Designing a nanobody against an eL8/eL30/eS12/Gadd45 domain protein

A site built from helices and a strand edge poses a mixed chemical problem: a binder must cover hydrophobic side chains while satisfying the backbone groups and charges around them. Here the target was a ribosomal protein eL8/eL30/eS12/Gadd45 domain-containing protein from Bacillota, and the binder was a nanobody. Every structure and outcome below was computed, and none was measured.

Target: MQKLLNMLGLCARAGRLTTGEKACLDKIRSGGAYVALLDGASAKNAVKSITDACTYHEVPLIRTPEYALGDAIGKPGRMACVVTDEGFAKSIIKIYQSI

Starting nanobody: QVQLVESGGGLVQAGGSLRLSCAASGRTSSIFTMGWFRQAPGKEREIVGAISSYSGRTYYADSVRGRVTISRDYAQNTVYLQMNSLKPEDTAVYYCAAGPVLFLEDVPRDEDVGYWGQGTQVTVSS

Here is the predicted structure of the unmutated complex.
Amino acid sequence: MQKLLNMLGLCARAGRLTTGEKACLDKIRSGGAYVALLDGASAKNAVKSITDACTYHEVPLIRTPEYALGDAIGKPGRMACVVTDEGFAKSIIKIYQSI
Amino acid sequence: QVQLVESGGGLVQAGGSLRLSCAASGRTSSIFTMGWFRQAPGKEREIVGAISSYSGRTYYADSVRGRVTISRDYAQNTVYLQMNSLKPEDTAVYYCAAGPVLFLEDVPRDEDVGYWGQGTQVTVSS
Repeated sequence: MQKLLNMLGLCARAGRLTTGEKACLDKIRSGGAYVALLDGASAKNAVKSITDACTYHEVPLIRTPEYALGDAIGKPGRMACVVTDEGFAKSIIKIYQSI
Repeated sequence: QVQLVESGGGLVQAGGSLRLSCAASGRTSSIFTMGWFRQAPGKEREIVGAISSYSGRTYYADSVRGRVTISRDYAQNTVYLQMNSLKPEDTAVYYCAAGPVLFLEDVPRDEDVGYWGQGTQVTVSS
């Protein structure tokens, strides 16, 4: 898990993340999201909304440990983000598969 | 969209075995995890187990661990739940579930599911 969170930090510094529930939904719906991430503490309505969008638009979704997402991306308290770069997304999926 | 069709439910005596099947059809490229939930009368729906397409990783709830096995036929987009040593407390409606969530240590919840089957009744009598 820590390697995945570290890669998210790199992605954020490279400007390849979109954060915030509304912005994430917009990116997922427009085809600009390659992986979505939701904090384990995310509210059920937000989880349902993002999960439904990911289902329809065929975007894989990762749940992080509670309160870990915002710290990893340098924006404490953020509950959702999407990866907007295919290369970073492939790296994140590879890290997921190795755990 | 995706359709999930369960089969294999029924009445079985305690100590018996049952194999549930769930076939997925339609736009299955949106399915990254398949699994099973169950709902006993008067209880909330709970996960039984799940299998990831990306890793082959399986999860089993503590209440069924050691008694169930999830397997997948990738070519047929079908997931199976083999249940052994069945107990009356296993009596429930069993739902096939599928969706985009890649699980690790966290237990998949209802809100993590993209598609649900209609459910199949499993009744275990003593």

Numbering runs sequentially along each chain rather than following an antibody scheme. The nanobody's CDR3 loop lay along the target's strand at Leu61, with CDR1 near the target's Glu58 and CDR2 near its Tyr96. Substituted residues always belong to the nanobody, and the partners they touch to the target. Each variant was built from and compared with the reference, the best design up to that point.

The first variant combined S29D and Y54F. Ser29 in CDR1 had hydrogen-bonded to Glu58, while Tyr54 in CDR2 lay against Ile93, Tyr96 and Gln97. The predicted effect was negative. Asp29 found no steady partner, perhaps repelled by the glutamate, and Phe54 lost touch with Gln97. Either could have been responsible.

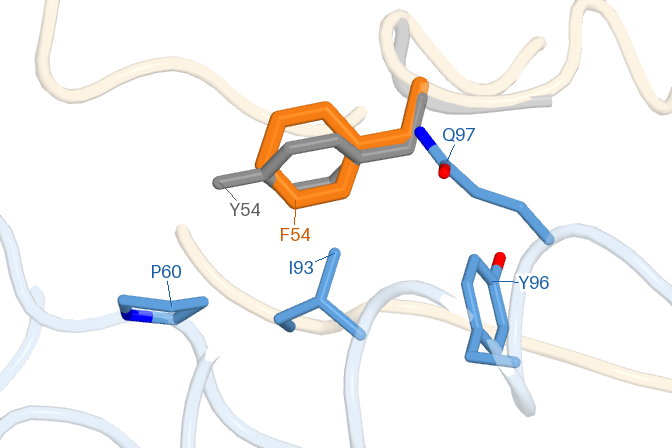
Y54F near the target's Pro60, Ile93, Tyr96 and Gln97, with the old side chain gray, the new one orange and target residues blue. Each close-up shows one of several predicted models, with close polar atoms joined by dashes; some don't hold up in repeat predictions, and the text doesn't count them.

S29G removed the same serine hydroxyl, and G114N added a side chain where CDR3 had only grazed Thr51 and Thr55. The modelled interface deteriorated sharply. Asn114 hydrogen-bonded to Asp52 and Thr55, but Gly29 scarcely reached Glu58, and the nanobody's Glu111 lost its backbone hydrogen bond to Thr51.

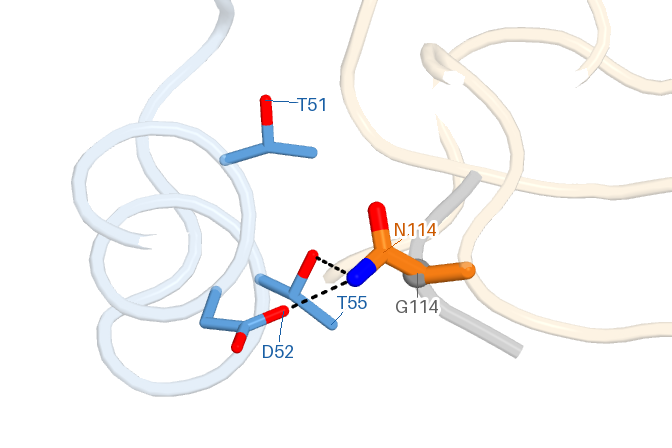
G114N beside the target's Thr51, Asp52 and Thr55.

G114N was then tried alone, beside those same threonines. This variant was far inferior by the score, and could not be placed reliably on the target. The asparagine was therefore harmful by itself, possibly because the loop needs glycine's small size or backbone freedom here.

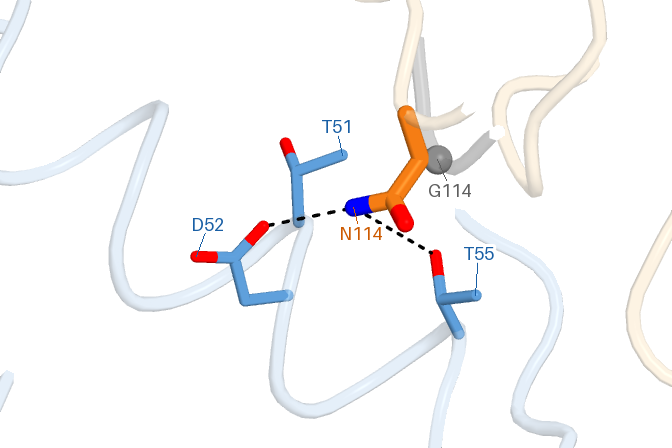
G114N alone, with the target's Thr51, Asp52 and Thr55.

R27Y replaced a CDR1 arginine that formed a salt bridge with Glu58 and bonded to Tyr56's backbone. It came with E111Y, where CDR3 met Lys44, Val47 and Thr51. The pair was predicted to bind worse. Both tyrosines kept some packing, but the salt bridge and both hydrogen bonds vanished, suggesting that aromatic bulk did not compensate.

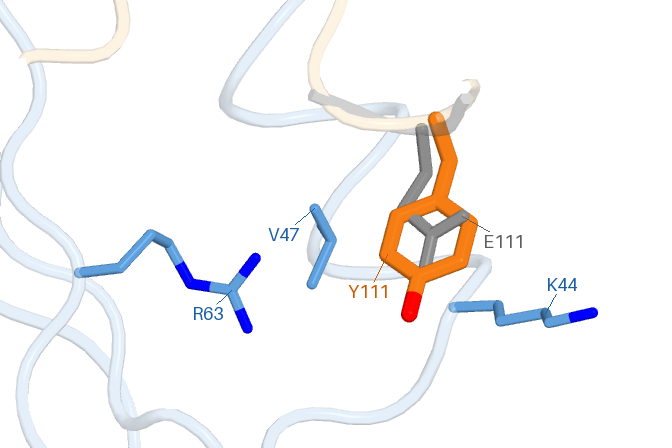
E111Y with the target's Lys44, Val47 and Arg63.

In CDR3, V101L lengthened a residue resting on Leu61, and L104Q put an amide where leucine had touched Met1, Tyr96 and Ile99. The modelled interaction got stronger, and this variant became the reference. Leu101 stayed against Leu61, while Gln104 hydrogen-bonded to the backbone of Tyr96 and Gln97. An amide plausibly suits the exposed carbonyls at a helix end, although neither substitution was tested alone.

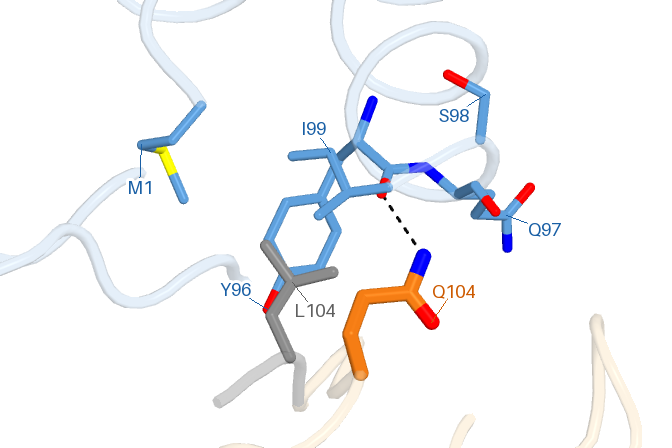
L104Q among the target's Met1, Tyr96, Gln97, Ser98 and Ile99.

Next came S30G, at a CDR1 serine lying against Glu58, and V107P, at a CDR3 valine with no steady partner. The modelled interface improved, and both were carried forward. Gly30 only brushed Glu58 and Pro107 made no lasting contact, so contacts do not explain the gain. Loop shape may have mattered.

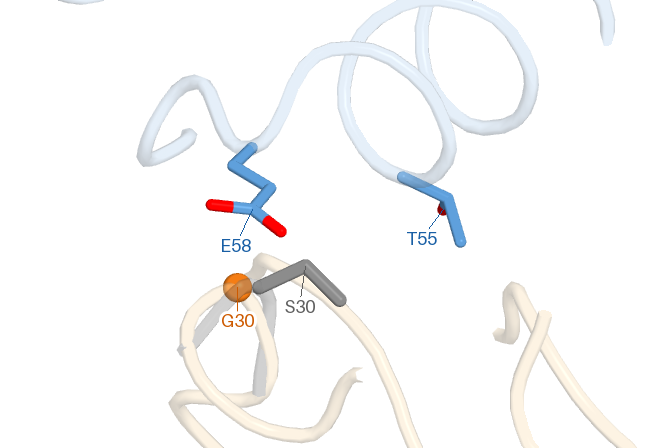
S30G near the target's Thr55 and Glu58.

Q104Y replaced the glutamine bonded to Tyr96 and Gln97, while V113D charged a CDR3 position that skimmed Thr51 and Asp52. The predicted effect was strongly negative. Tyr104 bonded to Ile99's backbone but gave up Gln97, and Asp113 gained no firm partner. The lost amide bonds or an acid near Asp52 might have been to blame.

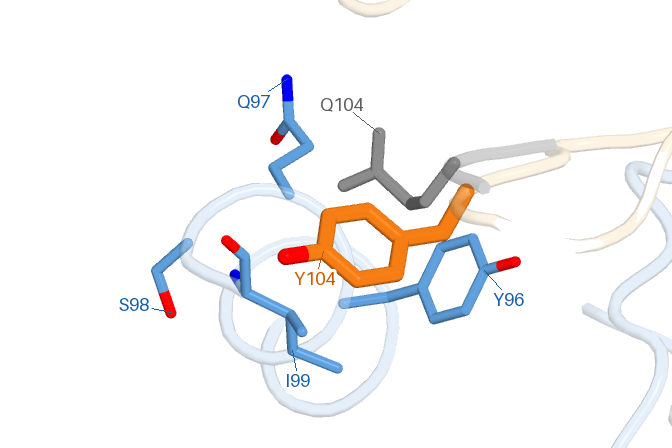
Q104Y with the target's Tyr96, Gln97, Ser98 and Ile99.

R27Y, at the salt bridge to Glu58, was paired with P100F. Pro100 in CDR3 had nestled among the target's Thr51, Cys54, Thr55 and Leu61, sharing a backbone hydrogen bond with the last. This variant was predicted to bind far worse, and no dependable binding arrangement emerged. Phenylalanine may not fit the proline's niche, though the arginine was lost too.

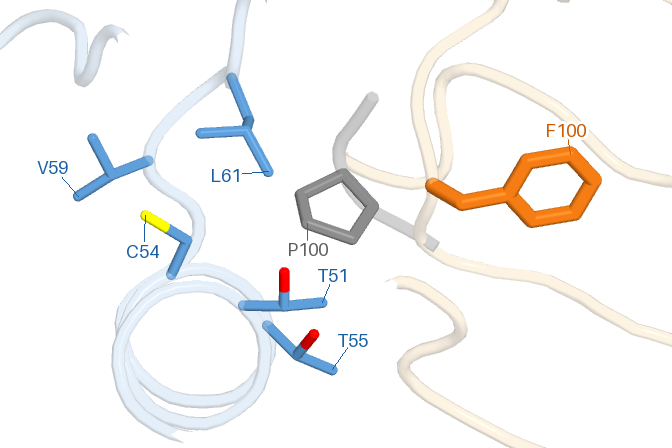
P100F laid onto the earlier design's pose, with the target's Thr51, Cys54, Thr55, Val59 and Leu61.

S55T added a methyl group to a CDR2 serine that had no steady contact. The modelled interaction was essentially unchanged, and the reference stayed. Thr55 of the nanobody reached Gln97, but this peripheral contact apparently added little.

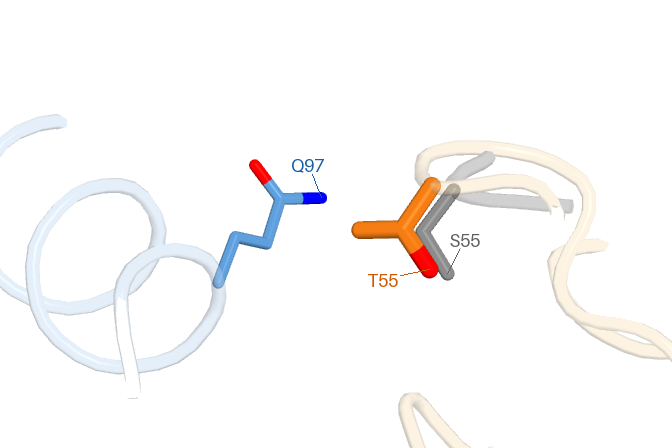
S55T beside the target's Gln97.

L101A shortened the leucine lying against Leu61 and Arg63, and F103N replaced a CDR3 ring that only brushed Tyr96. The variant was much inferior by the score. Asn103 met Tyr96, but Ala101 hardly reached Leu61, and the nanobody's Leu102 and Gln104 each lost a hydrogen bond to Tyr96. The loop may have lost hydrophobic support.

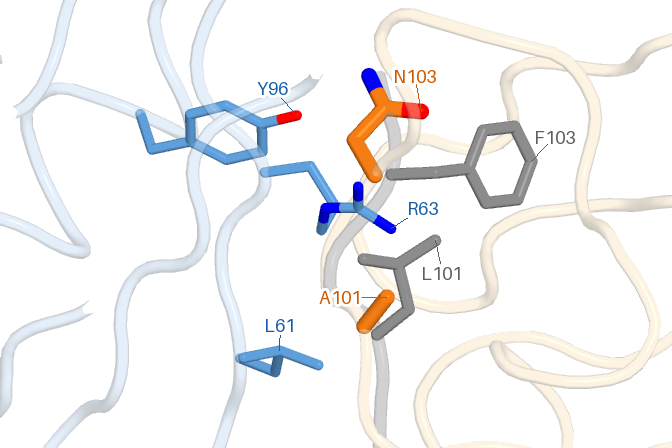
F103N and L101A with the target's Leu61, Arg63 and Tyr96.

Y54W enlarged the ring beside Gln97, while L102T shrank a CDR3 leucine that contacted Pro60, Ile62, Ile93 and Tyr96. The modelled interface deteriorated badly. Trp54 spread over more of the target, and Thr102 kept the backbone hydrogen bonds, but its packing dwindled to Tyr96. Uncovering that hydrophobic patch was a plausible cause.

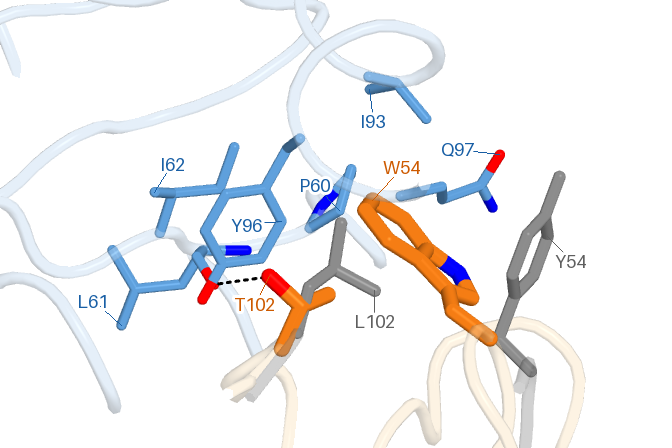
L102T and Y54W with the target's Pro60, Leu61, Ile62, Ile93, Tyr96 and Gln97.

F32E removed a CDR1 ring from Pro60, and R57Y replaced a CDR2 arginine bonded to Ile99's backbone. The predicted effect was neutral, and neither was kept. Both new residues lacked steady partners, so the old contacts seemed dispensable. The nanobody's Pro100 also lost some packing without evident cost.

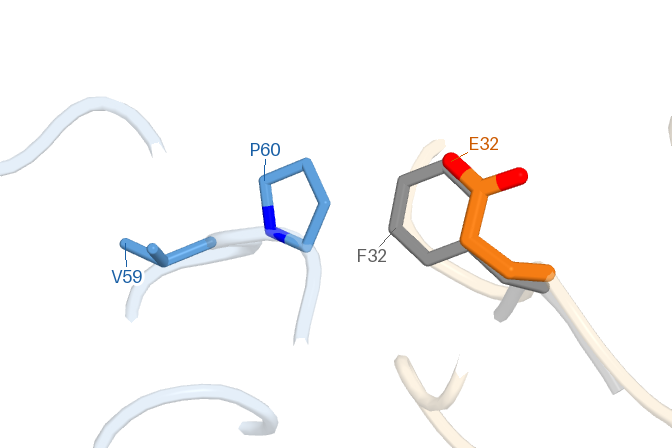
F32E near the target's Val59 and Pro60.

F103L and G114D changed two lightly engaged residues, beside Tyr96 and beside Thr51 and Thr55 respectively. The modelled interaction got much weaker, and the nanobody's placement became uncertain. This echoed G114N, although Leu103 may have contributed.

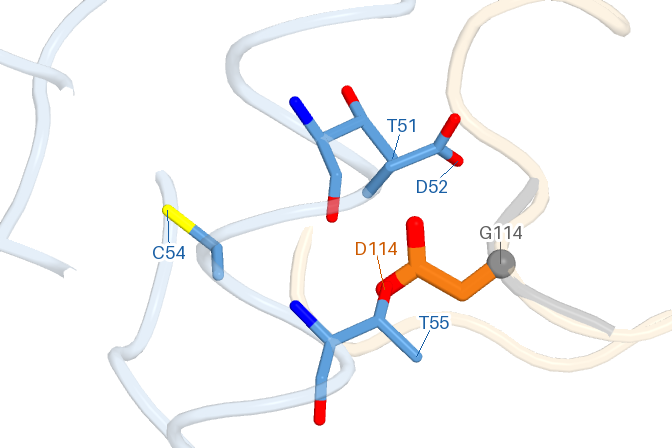
G114D laid onto the earlier design's pose, with the target's Thr51, Asp52, Cys54 and Thr55.

S29I replaced the serine bonded to Glu58. Alongside it, R109F replaced a CDR3 arginine that bonded to Gly40's backbone and lay against the like-charged Arg63. Predicted binding was far worse. Neither new side chain held a contact, so the lost hydrogen bonds may have outweighed any relief from charge repulsion.

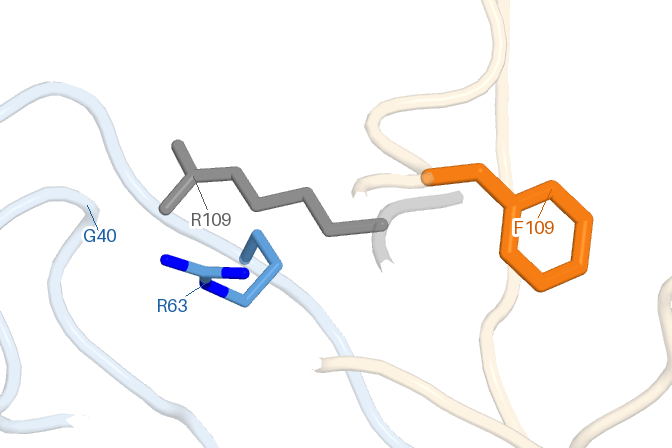
R109F with the target's Gly40 and Arg63.

P100N and R109I revisited the proline beside Cys54 and Leu61 and the arginine bonded to Gly40. The predicted effect was heavily negative. Asn100 bonded to the backbone of Cys54 and Val59 but lost the proline's packing, while Ile109 only grazed Arg63. Proline's fit or rigidity may be hard to replace, though the two effects cannot be separated.

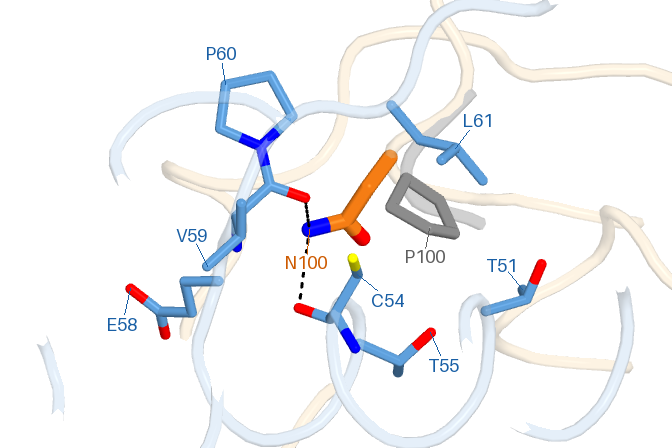
P100N among the target's Thr51, Cys54, Thr55, Glu58, Val59, Pro60 and Leu61.

L102F alone changed the leucine covering Pro60, Ile62, Ile93 and Tyr96. It was inferior by the score. The backbone bonds survived, but the ring left Pro60 and Ile62 and reached Gln97. Together with L102T, this suggested that the patch favors leucine's particular shape.

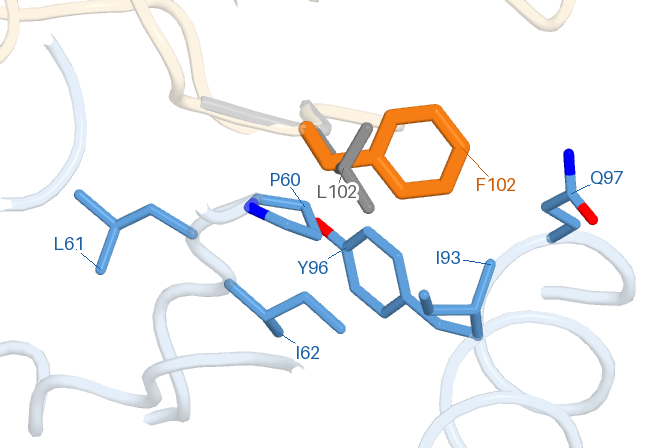
L102F with the target's Pro60, Leu61, Ile62, Ile93, Tyr96 and Gln97.

D112E lengthened the CDR3 acid that formed a salt bridge with Arg63. The variant was predicted to bind better and became the reference. Glu112 kept the bridge and also lay along the arginine, while the nanobody's Pro107 gained a backbone hydrogen bond to Arg63 and its Leu101 reached Ile62. The extra methylene probably let the loop settle more comfortably.

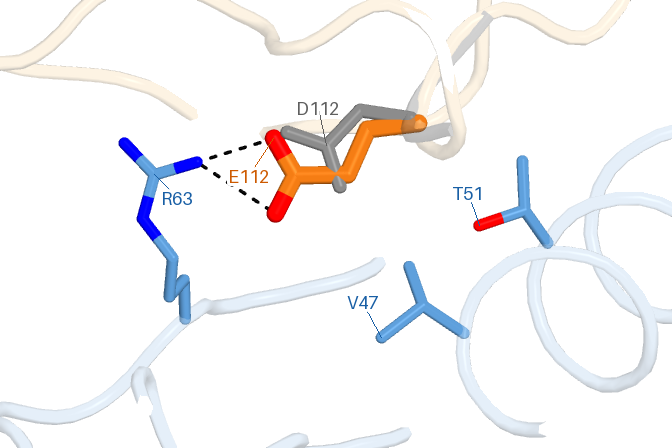
D112E with the target's Val47, Thr51 and Arg63.

L101N put an amide in place of the leucine now touching Leu61 and Ile62. The modelled interaction got weaker. Asn101 retained only Leu61, and the nanobody's Glu111 lost its bond to Thr51. A short polar side chain seemed poorly matched to this hydrophobic strand.

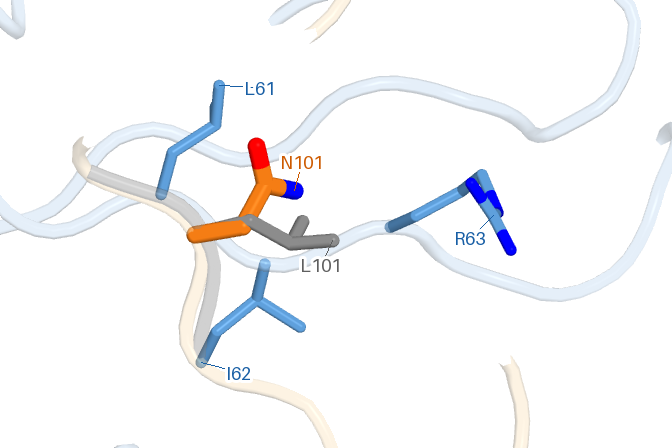
L101N beside the target's Leu61, Ile62 and Arg63.

L101Y enlarged that same leucine, and F103K replaced the ring skimming Tyr96. The modelled interface deteriorated. Tyr101 hydrogen-bonded to Thr51, and Lys103 to the backbone of Tyr96 and Ile99, but the nanobody's Leu102 and Gln104 each lost a bond to Tyr96. The new contacts may have displaced more useful ones.

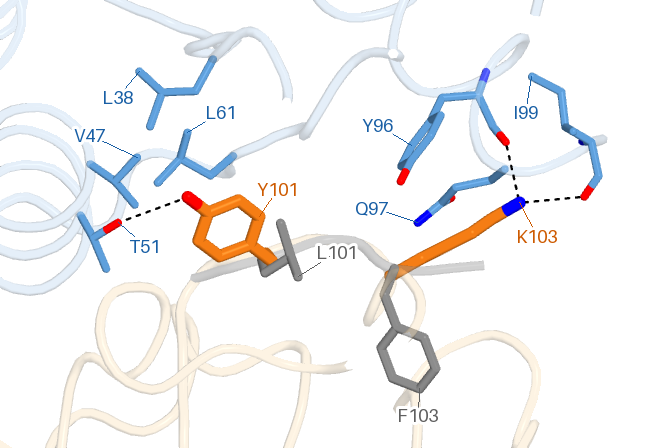
L101Y and F103K with the target's Leu38, Val47, Thr51, Leu61, Tyr96, Gln97 and Ile99.

The best design carried S30G, V101L, L104Q, V107P and D112E, and was far superior to the start by the score, with a confidently predicted interface.

Final nanobody: QVQLVESGGGLVQAGGSLRLSCAASGRTSGIFTMGWFRQAPGKEREIVGAISSYSGRTYYADSVRGRVTISRDYAQNTVYLQMNSLKPEDTAVYYCAAGPLLFQEDPPRDEEVGYWGQGTQVTVSS

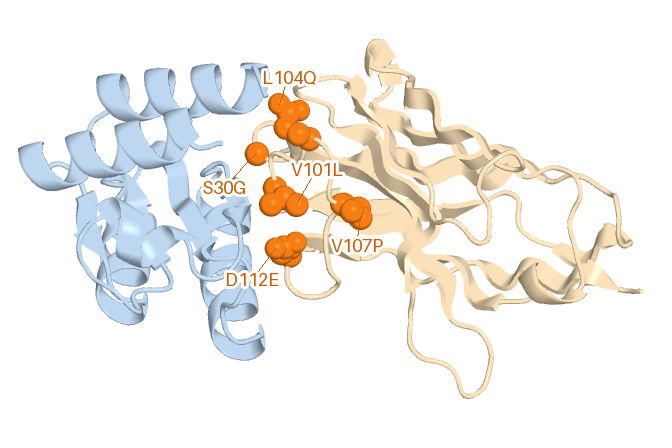
The whole final complex, with the target pale blue, the nanobody pale orange and side chains that differ from the start as orange spheres.

The predictions favor a binder whose CDR3 pairs its backbone with the target's Leu61 and covers the neighboring hydrophobic surface. That means compact proline at binder position 100, leucine at 101 against the strand, and leucine at 102 over the target's Pro60, Ile62, Ile93 and Tyr96. Around this core, they favor glutamate at 112 for the target's Arg63 and, less certainly, glutamine at 104 for the backbone of its Tyr96 and Gln97. The binder's Arg27 and Ser29, facing the target's Glu58, and Arg109, facing its Gly40, appear worth keeping, though they were changed only in pairs with other substitutions. The predictions argue against replacing the binder's Gly114 with asparagine or aspartate, putting polar or aromatic residues at 100 to 102, and trading established hydrogen bonds for bulk.